# Varying a minibinder against a MOSC domain-containing protein

The target was a MOSC domain-containing protein from Sphingomonadales.

Target sequence: MEATVIALASDAIHRVSKIRRDSLRLIAGLGVEADAHAGLTMQHRSRWVKQRTVPNLRQVHLIHGELFEDLAGKGFDVAPAVMGENVTTRGIDLLNLSQGARLRLGGALIEITGLRNPCFKLNQIAPGLMEAVLEKGPGKTLNRKAGIMAIVIESGEVAVGDSITLESTPAIRVPLKPV

Starting binder: QDPESLQDAMYYFMMDVQHAPKGERRAAIERFMAEVSDDFGLDQEELEPIREDFEELLRELAA

Computed backbone of the complex, before any changes:
Amino acid sequence: MEATVIALASDAIHRVSKIRRDSLRLIAGLGVEADAHAGLTMQHRSRWVKQRTVPNLRQVHLIHGELFEDLAGKGFDVAPAVMGENVTTRGIDLLNLSQGARLRLGGALIEITGLRNPCFKLNQIAPGLMEAVLEKGPGKTLNRKAGIMAIVIESGEVAVGDSITLESTPAIRVPLKPV
Amino acid sequence: QDPESLQDAMYYFMMDVQHAPKGERRAAIERFMAEVSDDFGLDQEELEPIREDFEELLRELAA
Repeated sequence: MEATVIALASDAIHRVSKIRRDSLRLIAGLGVEADAHAGLTMQHRSRWVKQRTVPNLRQVHLIHGELFEDLAGKGFDVAPAVMGENVTTRGIDLLNLSQGARLRLGGALIEITGLRNPCFKLNQIAPGLMEAVLEKGPGKTLNRKAGIMAIVIESGEVAVGDSITLESTPAIRVPLKPV
Repeated sequence: QDPESLQDAMYYFMMDVQHAPKGERRAAIERFMAEVSDDFGLDQEELEPIREDFEELLRELAA
């Protein structure tokens, strides 16, 4: 199966879901043009770590479209963009990519930085949705299933239907961690 | 302690507190804050952002 973009979304306002778009412009170092989360650095009120101003490693949020089929099997009817992702994919195992892997999305190049930590506001979409994308593991660990984060390396346009190509990946695979 | 471990503890607690009786949530938060302060060695500067997050959570659950 060829890896493709099946949905795109952005929103100028901070809210849980985003608005579907036919195309996005990705801007190197900043993220998705006109999206509320674009920027060189990020301020995150919910910091469960010491630093509050850090380089923005969450410029683009991607979710593999196959997740929605899994969620439907658990009784959740969630469409692309509803959980706030910018890019919904098909045909690529996003969660198994290495940190530092680079994907070509249409005209843009991105570099994978880590896993998305889901927001408790997902439960406003459907009761239990946050729990459904946080798989409980041994020793009270949690596996994040609600996609991956990336930074923009080369600016470009991305359109629905564009190919996704793994252009490079580190020689030593680094499993993704939350960012 | 591992920062990822704190994040997981926060998620487990958030899952629990959302289902707790409304009148018990604030007390549960204070107990959790004390536990993570001890377990992860957090000072007041590190605890303040966590407290702010729980205040936001309480506002969202009340709406």

All structures and binding outcomes here were predicted by computation, and none was measured in an assay.

## Y11V

The Y11V mutant ranked worse than the starting design. In the binder's first helix, Y11 had packed against target residues W48, N117, P118, M130, L134 and L142 and hydrogen-bonded to the backbone of P118. Valine is too short to span that largely nonpolar patch and lacks a hydroxyl, which may explain why the mutant could not be placed with confidence.

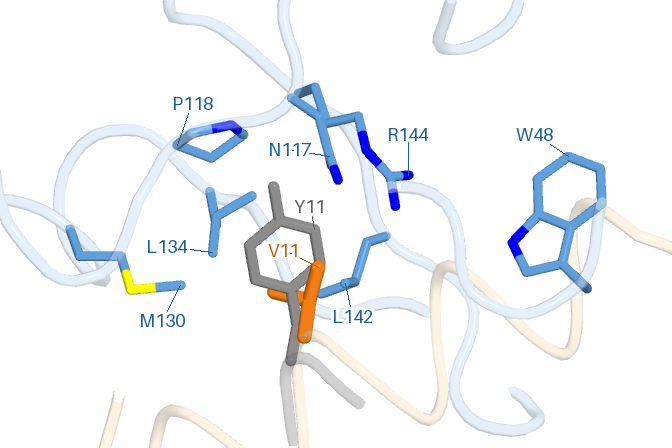
Y11V near target W48, P118, M130, L134 and L142, with the old side chain gray, the new one orange and target residues blue. Throughout, dashed lines are the polar contacts of just the one model drawn; the text counts only contacts that most of the models share.

## D8N/P49E

D8N/P49E outperformed the starting design in silico and became the incumbent. In helix 1, N8 still packed against target L142 but traded aspartate's salt bridge to target R144 for a hydrogen bond, while binder E4 gained a salt bridge to that arginine. Position 49 only grazed the target before and after, although removing a proline may have steadied helix 3. Neither replacement was tested alone, so the credit could not be divided.

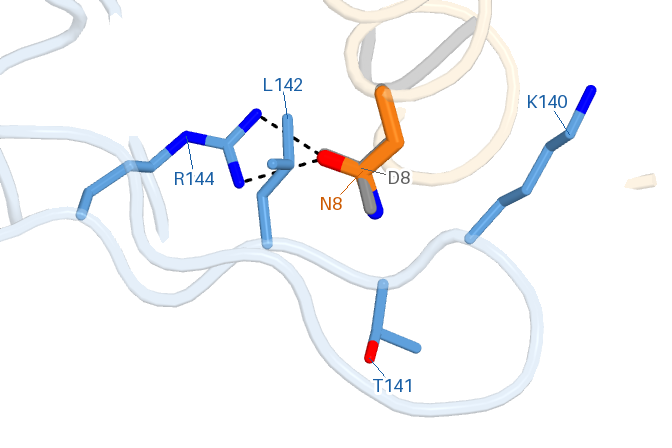
D8N beside target K140, T141, L142 and R144.

## Q7T/N8F

Q7T/N8F was a far poorer predicted binder than the incumbent. Binder Q7 had only brushed the target, whereas N8 had hydrogen-bonded to target R144. Phenylalanine cannot make that bond, and threonine is less comfortable in a helix than glutamine. Either might have contributed, but there was no reliable pose to inspect.

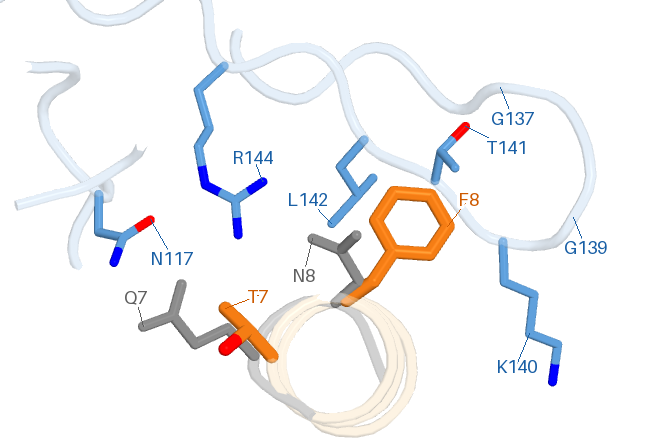
Q7T/N8F laid onto the earlier design's pose, near target N117, T141, L142 and R144.

## E4K/Q18Y

Combining E4K and Q18Y in helix 1 made the design rank far worse. E4 had formed a salt bridge with target R144 and packed against target P178, while K4 found no lasting contact, plausibly because arginine repels it. Y18 rested against target N123, giving up glutamine's hydrogen bond to target E131. Binder Y11 also lost its packing on target P118, and binder E56 its salt bridge to target K121.

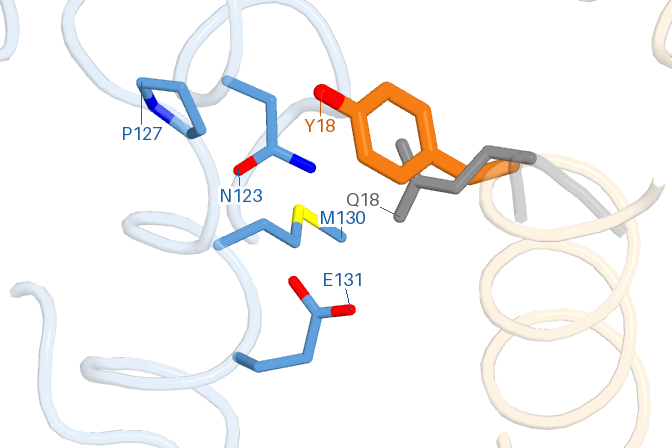
Q18Y among target N123, P127, M130 and E131.

## E49Q

With E49Q, the ranking stayed about level, and the incumbent was kept. Glutamate had skimmed target R45, and glutamine skimmed target R45 and S46. The charge at this edge of helix 3 apparently mattered little, and a new hydrogen bond between binder H19 and target E131 brought no clear benefit.

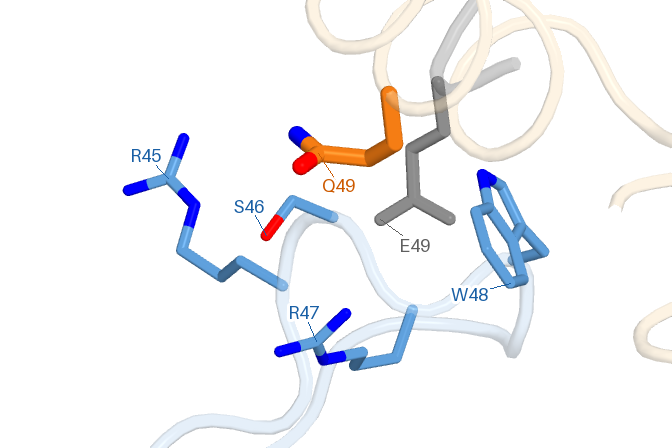
E49Q alongside target R45, S46, R47 and W48.

## E52T

The E52T mutant performed much like the incumbent in silico and was not adopted. E52, in helix 3, had made no persistent contact, and threonine only brushed target R45. There was seemingly little interface here to gain or lose.

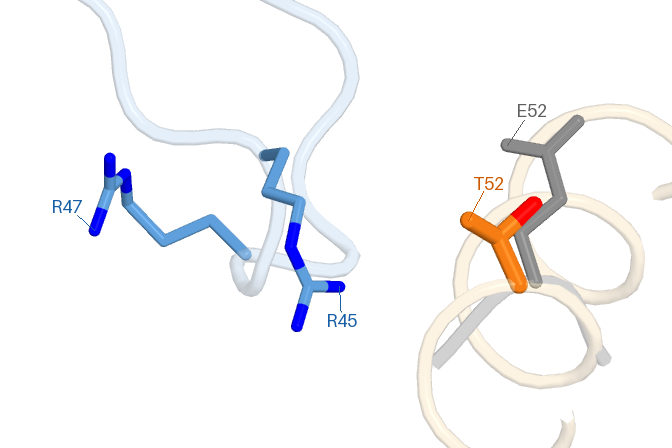
E52T near target R45 and R47.

## Y11M/Y12H

Y11M/Y12H underperformed the incumbent by a wide margin in silico. Binder Y11 had filled the patch around target P118, M130 and L134. Its neighbor Y12 had lain against target K136, K140 and L142 and hydrogen-bonded to the backbone of target T141. Methionine has neither ring nor hydroxyl, and histidine has a shorter reach than tyrosine. No trustworthy pose emerged, and the two effects could not be separated.

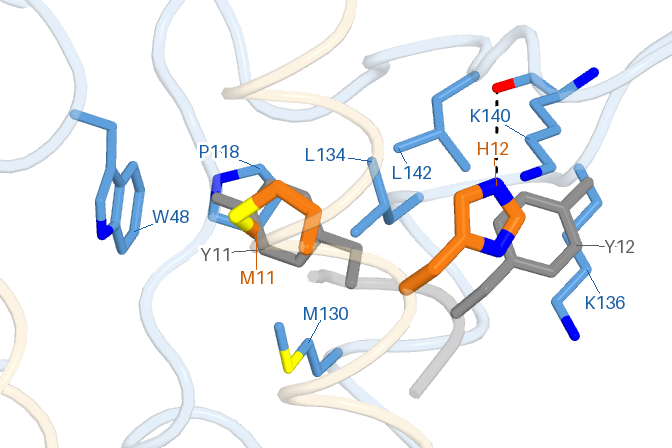
Y11M/Y12H with target W48, P118, M130, L134, K136, K140 and L142.

## Y12L

On its own, Y12L ranked worse than the incumbent. Leucine still packed against target K136, K140 and L142, but the hydrogen bond to the target's T141 backbone disappeared. Although binder D53 gained a hydrogen bond to target W48, the result suggested that position 12 benefits from tyrosine's polar tip as well as its greasy surface.

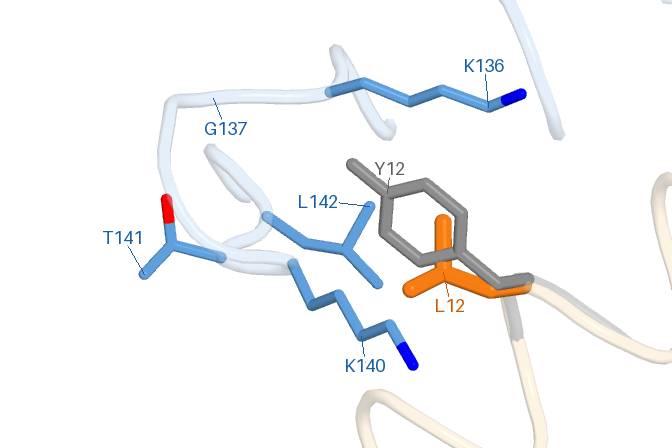
Y12L against target K136, G137, K140, T141 and L142.

## D2R

D2R gave a better predicted binder and became the incumbent, carrying D8N/P49E along. Neither aspartate nor arginine held a steady target contact from this N-terminal loop position. Binder Q7 gained a hydrogen bond to target R144, but that bond had also appeared with E4K/Q18Y, so the contacts offered no convincing explanation.

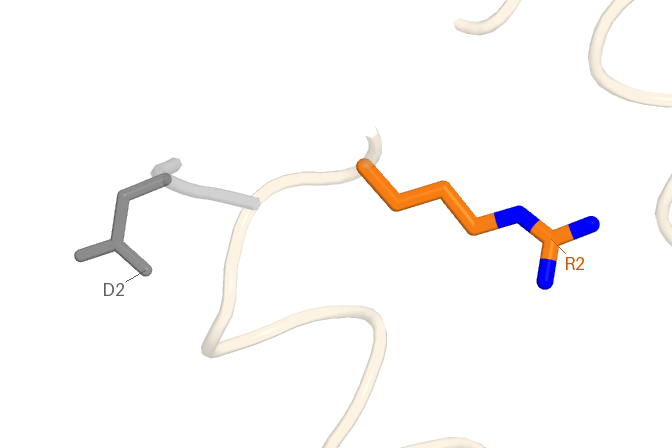
D2R with the old binder laid onto the new pose and no target residue close enough to draw.

## E56M

The E56M replacement left the ranking essentially unchanged, so the incumbent stayed. In helix 3, E56 had formed a salt bridge with target K121, which methionine scarcely reached. That ion pair appeared dispensable, perhaps because exposed charges are already well satisfied by water.

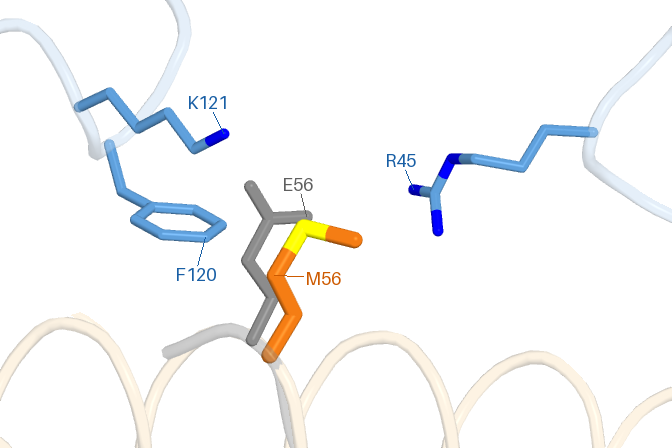
E56M near target R45, F120 and K121.

## E4D

E4D ranked far worse than the incumbent. Aspartate kept the negative charge but lost the salt bridge to target R144 and made only glancing contact with target P178. Binder Y11 also stopped packing against target P118. Being one methylene shorter, aspartate probably could not reach its partners: charge alone was not enough.

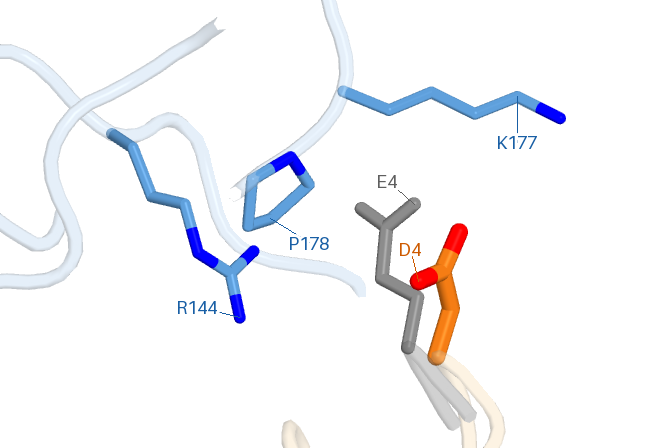
E4D beside target R144, K177 and P178.

## E4Y

The E4Y mutant was also a much poorer predicted binder. The binder settled into a different pose, with Y4 against target P55 in place of glutamate's contacts with target R144 and P178. Tyrosine has length but no negative charge, so this result and E4D together suggested that position 4 needs both.

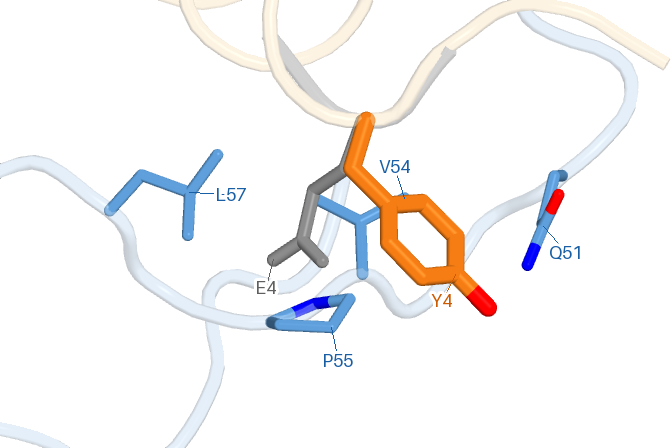
E4Y with the old binder laid onto the new pose, near target Q51, V54, P55 and L57.

## Y11Q/L57M

In silico, Y11Q/L57M heavily underperformed the incumbent. Q11 kept the hydrogen bond to the target's P118 backbone and added one to target N117, yet no longer packed against target P118 or M130. Binder E4 and Q7 also lost their bonds to target R144. In helix 3, M57 packed against target F120 as leucine had. The missing ring at position 11 seemed the likelier cause, in keeping with Y11V, though L57M could not be excluded.

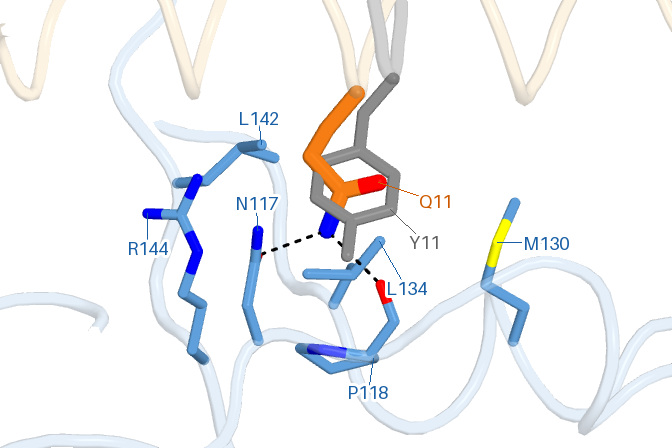
Y11Q among target N117, P118, M130, L134, L142 and R144.

## E56K/E60Q

E56K/E60Q ranked far below the incumbent. Binder E56 had paired with target K121, while E60, further along helix 3, had packed against target F120 and K121 and hydrogen-bonded to target Q124. The mutant's placement was too uncertain to read contacts from. Since E56M had been tolerated, losing the salt bridge was an unlikely sole cause. Repulsion between the new lysine and target K121 was plausible, as was a contribution from E60Q.

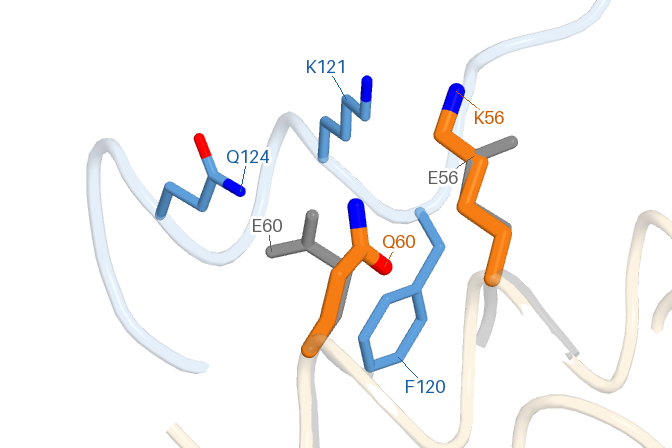
E56K/E60Q laid onto the earlier design's pose, beside target F120, K121 and Q124.

## E60F

The E60F mutant ranked better and took over as the incumbent. Phenylalanine gave up the hydrogen bond to target Q124 but packed against target F120, K121, N123 and Q124. A broad ring probably suited the aromatic F120 and the neighboring side-chain stems better than a carboxylate did. Binder E56 also gained packing on target F120, and binder Y12 a hydrogen bond to the target's G137 backbone.

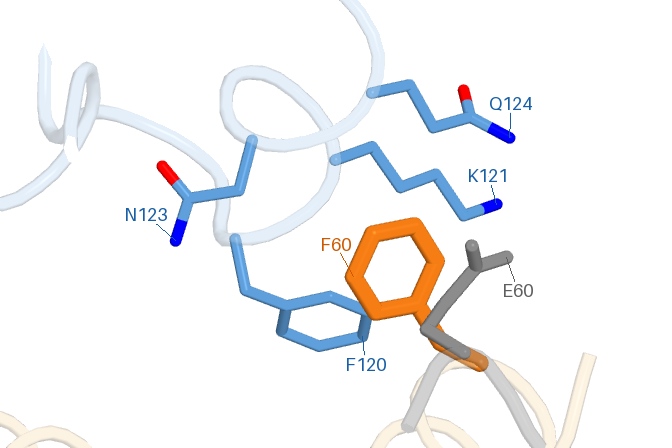
E60F against target F120, K121, N123 and Q124.

## The final design

The best design carried D2R/D8N/P49E/E60F. It ranked far better than the starting binder, and its interface was predicted with confidence.

Final binder: QRPESLQNAMYYFMMDVQHAPKGERRAAIERFMAEVSDDFGLDQEELEEIREDFEELLRFLAA

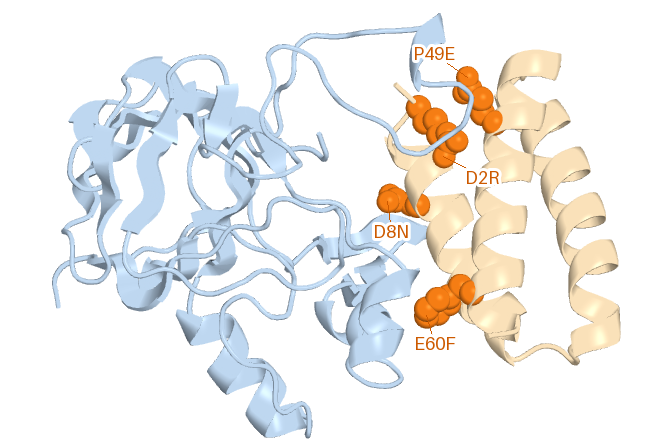
The final complex, with the target pale blue, the binder pale orange and side chains that differ from the start as orange spheres.

## What the predictions favored

On the binder's first helix, the predictions favored a glutamate and two tyrosines. E4 offered the charge and length to reach target R144 while packing against target P178. Y11 covered the nonpolar patch at target P118, M130, L134 and L142, and Y12 lay along target K136, K140 and L142, both also hydrogen-bonding to the target's backbone. A small polar asparagine at binder position 8 suited target R144, though it arrived together with P49E.

On helix 3, the predictions favored nonpolar packing around target F120, supplied by binder L57 and an aromatic ring at position 60. Binder positions 49, 52 and 56 each tolerated a neutral replacement, even though E49 formed a salt bridge with target R52 in the final model. Arginine at binder position 2 was preferred for no evident reason.

The changes to avoid, by these predictions, were shortening or neutralizing binder E4 and giving up either tyrosine. Lysine facing target R144 or K121, and a bulky ring at binder position 8, also looked unfavorable, although each was seen only in a double mutant.